The target is an acetyltransferase (GNAT) domain-containing protein from Bacillales.

Target sequence: MPLTTVLITNENVDGCVSLYQQVFNCEPWNESWTNETAGERLRDLVYTPKFFGIMFYEGEMLAGFIAGNCKRTYQGLTYYIAECCVNPEIQGKGYGSKMLKFLEKELKGRGVRSIYLLTATEGLAQTFYEKNGYLVNENRMVMNKSL

Starting minibinder sequence: VTIEEAKELYEEVLKLYEKYKDKFQILYDDYSDEEFSISLFLIKSKQKVEIAYNGDFYYIEEFSKDDPDEFIIVAFFDDLKDAIDYLAELIERQ

Predicted structure:
Amino acid sequence: MPLTTVLITNENVDGCVSLYQQVFNCEPWNESWTNETAGERLRDLVYTPKFFGIMFYEGEMLAGFIAGNCKRTYQGLTYYIAECCVNPEIQGKGYGSKMLKFLEKELKGRGVRSIYLLTATEGLAQTFYEKNGYLVNENRMVMNKSL
Amino acid sequence: VTIEEAKELYEEVLKLYEKYKDKFQILYDDYSDEEFSISLFLIKSKQKVEIAYNGDFYYIEEFSKDDPDEFIIVAFFDDLKDAIDYLAELIERQ
Repeated sequence: MPLTTVLITNENVDGCVSLYQQVFNCEPWNESWTNETAGERLRDLVYTPKFFGIMFYEGEMLAGFIAGNCKRTYQGLTYYIAECCVNPEIQGKGYGSKMLKFLEKELKGRGVRSIYLLTATEGLAQTFYEKNGYLVNENRMVMNKSL
Repeated sequence: VTIEEAKELYEEVLKLYEKYKDKFQILYDDYSDEEFSISLFLIKSKQKVEIAYNGDFYYIEEFSKDDPDEFIIVAFFDDLKDAIDYLAELIERQ
């Protein structure tokens, strides 16, 4: 079944909100996104400089989306995957990997040299990215401070 | 992508070309270690279409006739036969 591809814009990003809540409010993430907070999150991504994202539709069903932004570095252009969501109704069919590899091809054609992301350790998300050729960067870490 | 895999895809597209030569043109192909693709132009619909193999799966992109660099539909296939059957359907239904 073909997927209709649509670039994510400020006019259509709200179409991703329901899937975002569905994915991240359930196992294994169990977060508490409302329509308002998820909408704000996703709209903020669109307004980030060098934003690029793709929605994939099967008919009227949003099969998934991947959203993030390019960043200029001294070594070249890199892409940060800010959000990657696959509709649970199509999970286990390899569509997530196909969507990701398709995005990677599109980014490469746009001059992107590398991709990075932040994800939970030792879970389904890490396994998904490792199966798709992503490697843990042992030389970097995320540091936090509560305010 | 091996040369043998690229040749297999190209030969199937050539078979479609012999069957449907008044319905599309082969524009160009592009080969690299990561991917082999063939770009076609569907004459009636005036639409560019690309079929590709990336070493893992096949896909077909249909592009906007208003902007031939903007894809509008992607279809994914695990098998060459399914990809070619889908491409044949696009060629016939234009």

Every structure and binding outcome described here is a computational prediction, not a measurement.

## Design 1

With F57->E/I73->Y, the binder is predicted to bind far worse than the starting design, and has no reliable pose. The binder's F57, in a loop, rests against K98 and K101 on a target helix, while I73, on strand 5, only grazes target residues P2 to T5. Glutamate could complement the lysines' charges, but may cover their long hydrocarbon stems less well than a ring. Either mutation could be responsible, and the starting design remains the current lead.

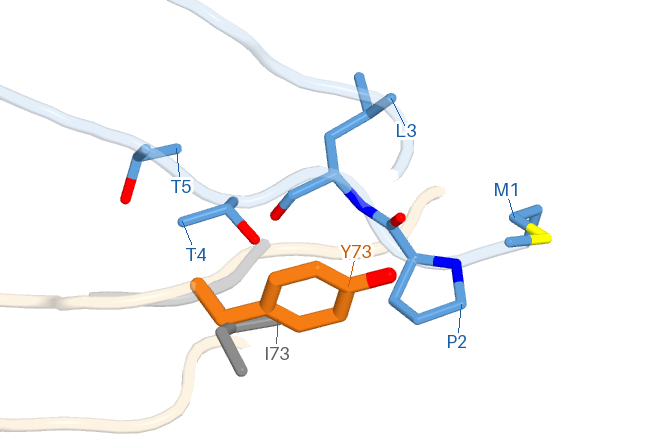
I73->Y is overlaid on the earlier pose near target P2 to T5, with the old side chain gray, the new one orange and target residues blue. In every panel, a dashed line is a polar contact in that particular model; the text counts only contacts that most of the models share.

## Design 2

A75->V/D78->Y is expected to hurt badly, leaving the binder's placement uncertain. In the current lead, A75 on strand 5 touches the target's P2, and the loop residue D78 forms a salt bridge with the target's K98. Tyrosine cannot keep that charge pairing, and the branched valine may crowd the proline.

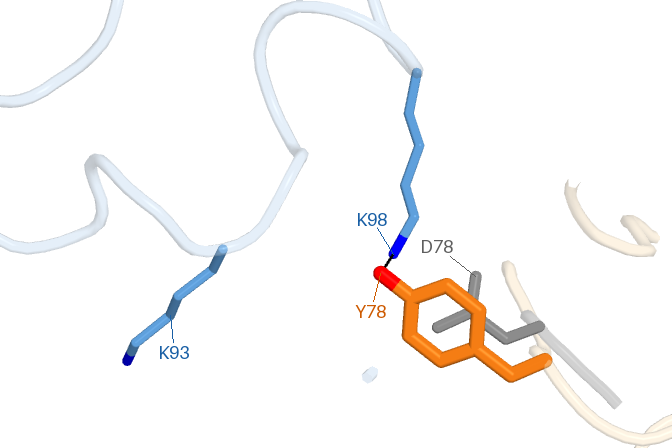
D78->Y is shown with target K93 and K98.

## Design 3

The F57->Y/Y86->H variant is predicted to bind worse. Its Y57 still lies against the target's K98 and K101, and adds a hydrogen bond to the K98 backbone. On binder helix 2, however, H86 hardly reaches the target's P2, which tyrosine covered. Rings stack well against proline, so this loss may outweigh the new bond, though the mutations are not tested separately.

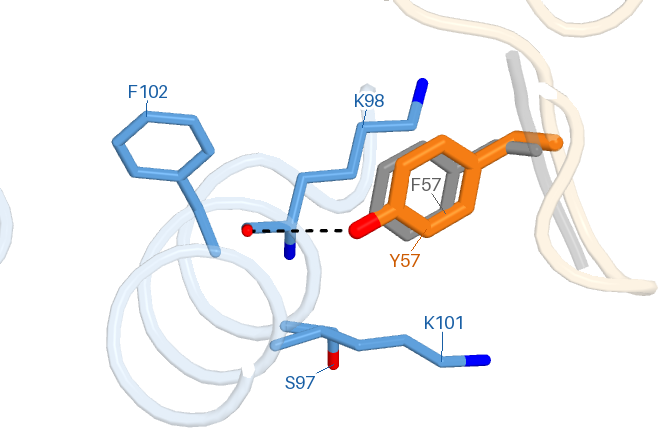
F57->Y is shown with target S97, K98, K101 and F102.

## Design 4

A52->S is expected to help, and this design becomes the current lead. Position 52 lies on binder strand 3, where neither alanine nor serine makes lasting contact with the target. The contacts do not explain the gain.

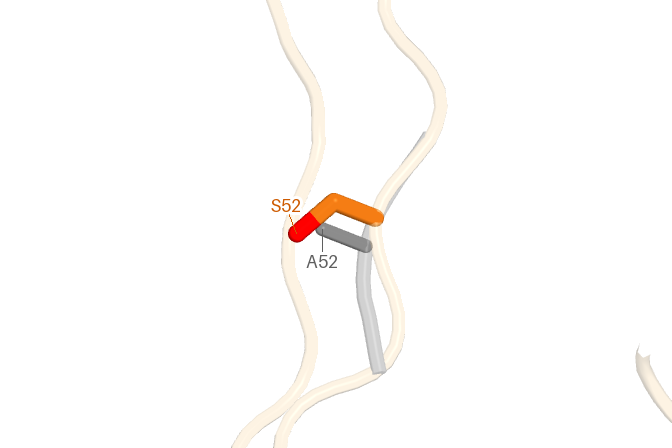
A52->S is shown with no target residue close enough to be drawn.

## Design 5

F76->Y gives a design predicted to bind far worse, with no dependable bound structure. The binder's F76, on strand 5, nestles among the target's L3, K98 and F102, between a strand and a helix. Only a hydroxyl is added, which suggests that this largely nonpolar spot lacks either room or a hydrogen-bonding partner for it.

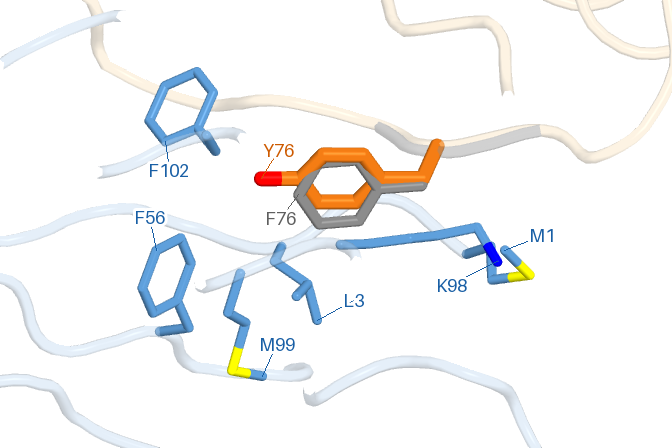
F76->Y is overlaid on the earlier pose among target L3, F56, K98 and F102.

## Design 6

Predicted binding is much worse with F71->M/F76->H, and no clear pose emerges. The binder's loop residue F71 normally lies across the target's T5, F102 and E106, and methionine replaces its flat ring with a flexible chain. Histidine brings polar atoms to the spot beside the target's L3 and F102. That would echo design 5, although the change at 71 may contribute.

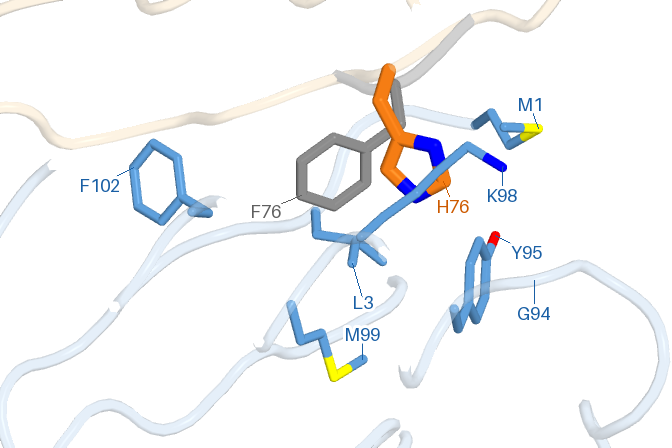
F76->H is overlaid on the earlier pose among target L3, Y95, K98 and F102.

## Design 7

The pair E34->I/E61->L is expected to hurt severely, and the binder finds no settled position. In the current lead, the loop residue E34 forms a salt bridge with the target's K108. E61, on strand 4, pairs with the target's K105 and touches F102, despite lying near the like-charged E106. Leucine would relieve that repulsion, but giving up the lysine pairings probably costs more.

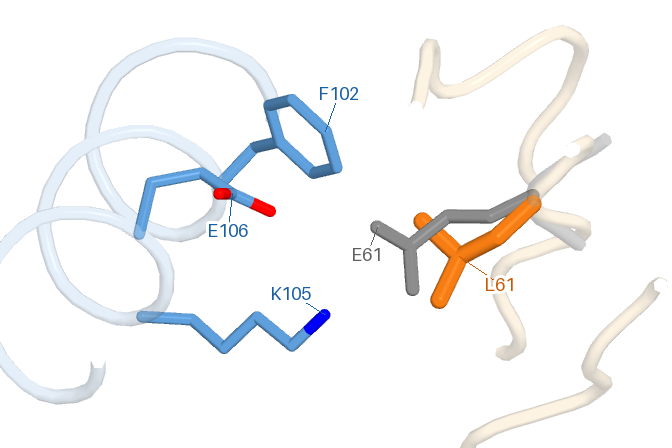
E61->L is overlaid on the earlier pose beside target F102, K105 and E106.

## Design 8

E35->A/F76->Y is predicted to bind far worse, again without a trustworthy pose. E35, on binder strand 2, only brushes the target's K105, so alanine removes little direct contact. Tyrosine at 76 was damaging on its own and is enough to account for the result.

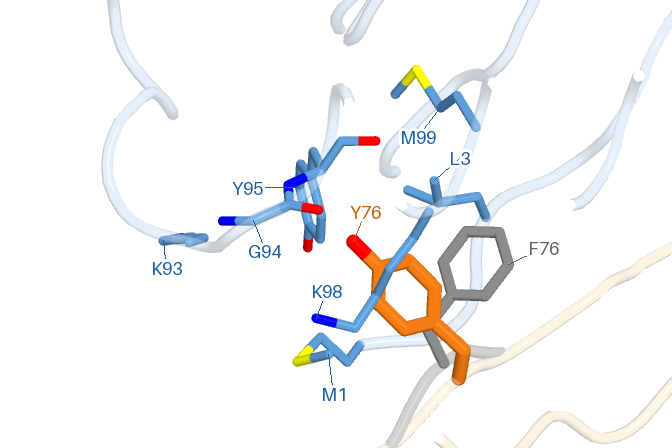
F76->Y is overlaid on the earlier pose near target L3, Y95, K98 and M99.

## Design 9

Introducing F76->E/D78->E is expected to hurt greatly and leaves the complex poorly defined. At binder position 78, glutamate keeps the charge that pairs with the target's K98, though with a longer reach. The likelier problem is at 76, where a carboxylate replaces the ring lying against the target's L3 and F102. Shielding a charge from water is costly.

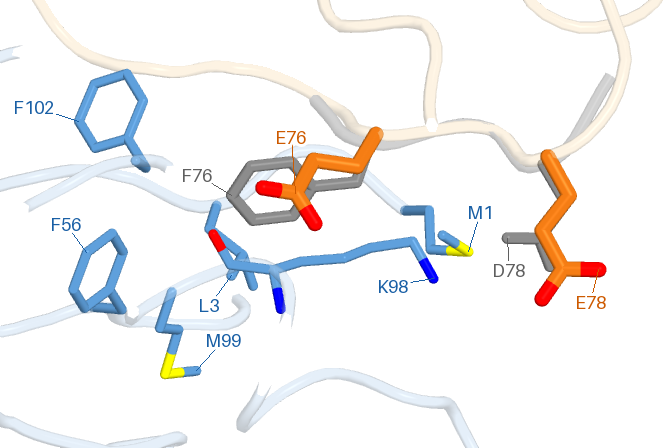
F76->E/D78->E is overlaid on the earlier pose near target L3, F56, K98 and F102.

## Design 10

With E34->I/F76->Y, the binder is predicted to bind much worse and has no convincing pose. Isoleucine cannot keep the salt bridge to the target's K108, and tyrosine again puts a hydroxyl near the target's L3 and F102. Because F76->Y does such harm alone, this design says little about position 34.

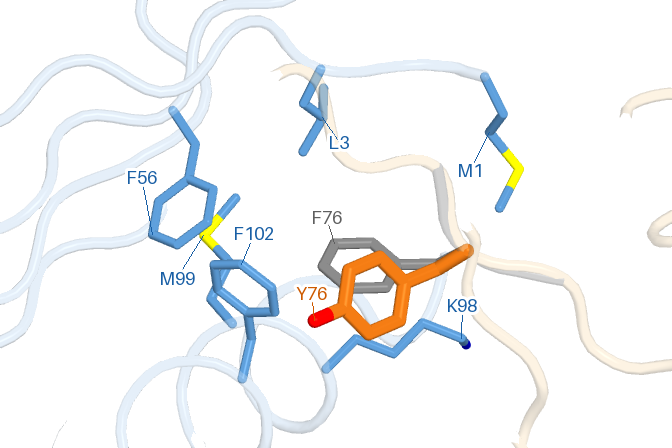
F76->Y is overlaid on the earlier pose beside target L3, F56, K98 and F102.

## Design 11

V74->A/Y86->W is predicted to bind better and becomes the current lead, retaining S52. Previously, V74 on binder strand 5 made a backbone hydrogen bond with the target's L3 and touched T5, F56 and F102. A74 still touches F102, but its backbone now pairs with T5, taking over from the binder's I72. The binder's F76 pairs with L3 instead, so the strand has slid by two residues along its partner.

W86 keeps the contact with the target's P2, while A75 loses it. The binder's N54, F71 and I73 gain contacts with the target's K101, L7 and V6 respectively, and the binder's D56 loses a salt bridge to K101. The smaller alanine may permit this new alignment, with tryptophan providing a broad face for the proline, but neither can be credited alone.

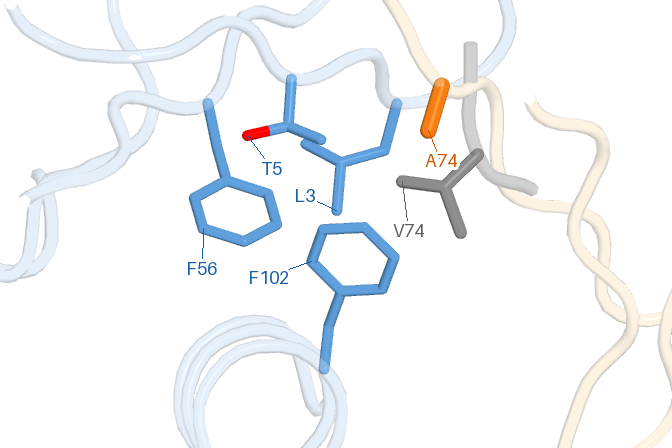
V74->A is shown with target L3, T5, F56 and F102.

## Design 12

A75->Y/F76->W is expected to hurt considerably. The binder's Y75 reaches the target's P2 and T4, where alanine made little contact. W76 keeps the backbone pairing with the target's L3, touches L3, F56 and F102, and hydrogen-bonds to T5. Elsewhere, the binder's D56 regains its salt bridge with the target's K101, while F57 loses contact with that lysine. The larger rings may strain the fit, but the contacts do not clearly explain so large a drop.

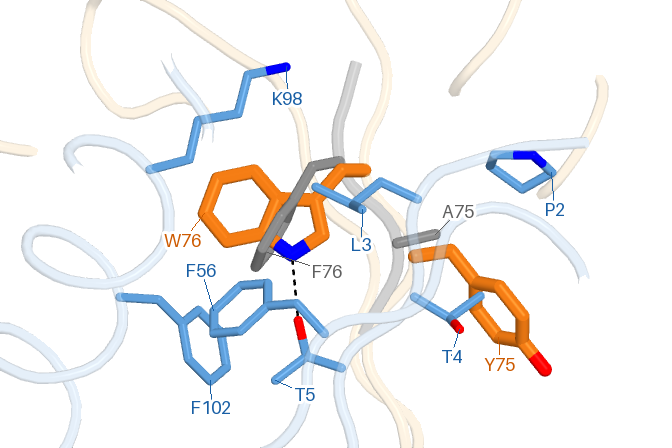
A75->Y/F76->W is shown with target P2 to T5, F56, K98 and F102.

## Design 13

F71->M/F76->L is predicted to bind about as well as the current lead, which stays in place. The binder's M71 keeps the target's F102 and E106 but gives up T5, V6 and L7. L76 preserves the backbone bond to the target's L3, and its side chain lies against K98 and F102, no longer reaching T5 or F56. The binder's A74 gains contact with T5 and W86 with T4, while I73 loses V6. In this alignment, position 76 appears to tolerate a nonpolar side chain without a ring.

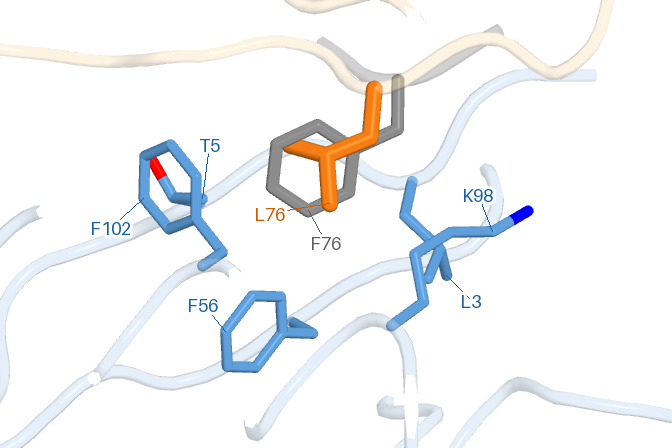
F76->L is shown with target L3, T5, F56, K98 and F102.

## Design 14

Y59->V/F76->L is expected to help, and it joins S52, A74 and W86 in the current lead. On binder strand 4, Y59 touched the target's F102 and K105, whereas V59 touches only F102. The binder's E35 and E50 now form salt bridges with K105, perhaps because the tyrosine no longer stands in the way.

L76 sits against the target's L3, K98 and F102 and keeps its backbone bond. The binder's A74 adds a hydrogen bond to T5, while F71 loses T5 and I73 loses V6. Design 13 also carries L76 but differs at both 59 and 71, so the valine's contribution is not isolated.

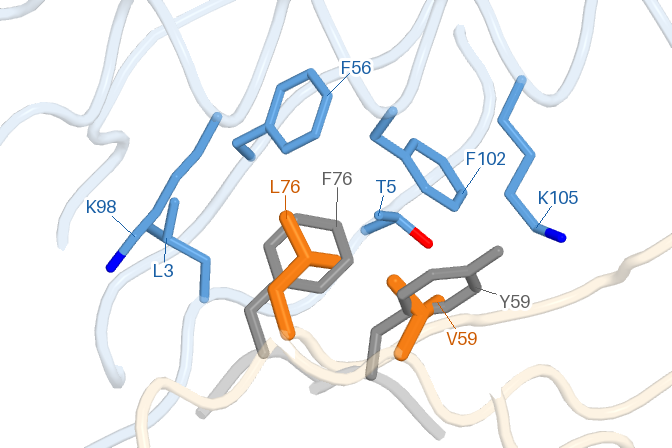
Y59->V/F76->L is shown with target L3, K98, F102 and K105.

## Design 15

The binder carrying E35->M/E61->D is predicted to bind worse. M35 still touches the target's K105 but cannot form a salt bridge. The shorter D61 keeps its bridge to K105 and stays near the like-charged E106, yet no longer reaches F102. The binder's F71 picks up the target's F52, while N54 loses its packing against K101. Both charge and side-chain length plausibly matter around K105.

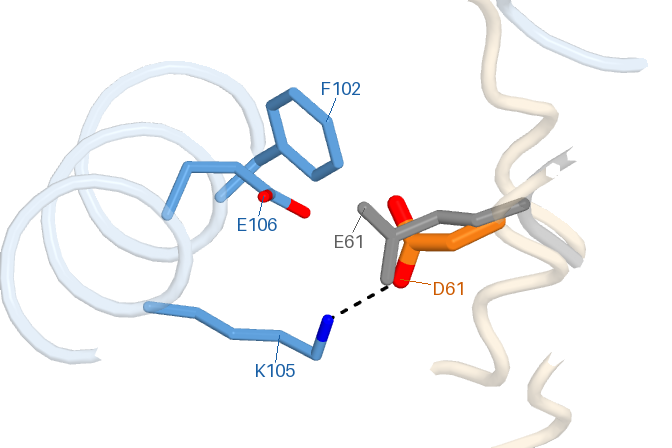
E61->D is shown with target F102, K105 and E106.

## Design 16

A74->E/F77->I is expected to hurt sharply, with no reliable pose remaining. The binder's A74 fits closely against the target's T5 and F102, so glutamate probably forces bulk and charge into a tight space near the target's acidic E106. Further along strand 5, isoleucine removes the ring that F77 lays against the target's P2. Either change could disrupt the strand pairing.

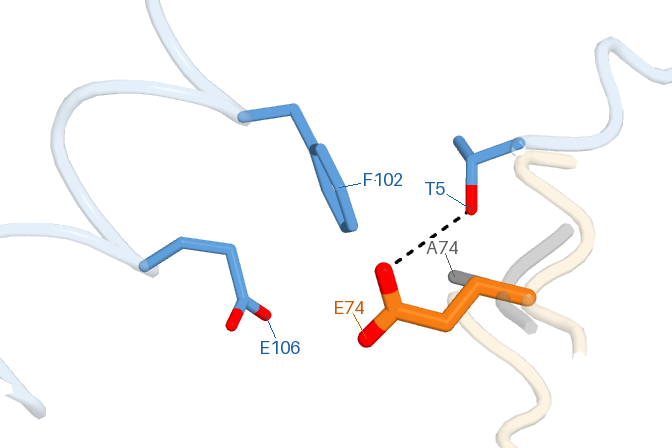
A74->E is shown with target T5, F102 and E106.

## What the target wants

Design 14 is the best overall, carrying A52->S/Y59->V/V74->A/F76->L/Y86->W. It is predicted to bind far better than the starting design, with a confidently modelled interface.

Final sequence: VTIEEAKELYEEVLKLYEKYKDKFQILYDDYSDEEFSISLFLIKSKQKVEISYNGDFYVIEEFSKDDPDEFIIAALFDDLKDAIDWLAELIERQ

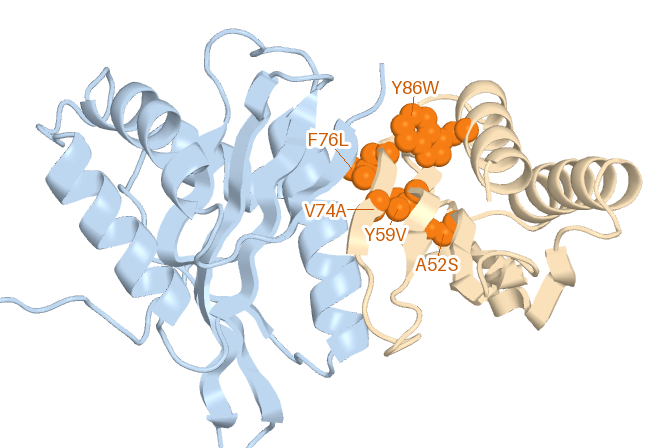
The final complex shows the target in pale blue, the binder in pale orange and the side chains that differ from the start as orange spheres.

The predictions favor a binder strand that pairs backbone to backbone with the target, with position 74 facing T5 and position 76 facing L3. Alanine suits 74, and leucine or phenylalanine suits 76. Together with the binder's V59 and F71, these make a nonpolar surface around the target's F102. Aromatic rings at binder positions 77 and 86 cover the target's P2, and the binder's F57 rests on the stems of K98 and K101.

Around this core, the modelled interface favors acidic side chains. The binder's E35, E50 and E61 pair with the target's K105, D78 with K98, and E70 with R110. Serine at binder position 52 is also favored, for reasons the contacts do not reveal.

The clearest thing to avoid is tyrosine at 76, which is predicted to hurt on its own in the original strand alignment. With less certainty, since these changes come in pairs, the predictions also disfavor other polar or oversized residues at 76, charge at 74, smaller side chains against the target's P2, and removing or shortening the acidic side chains that meet its lysines.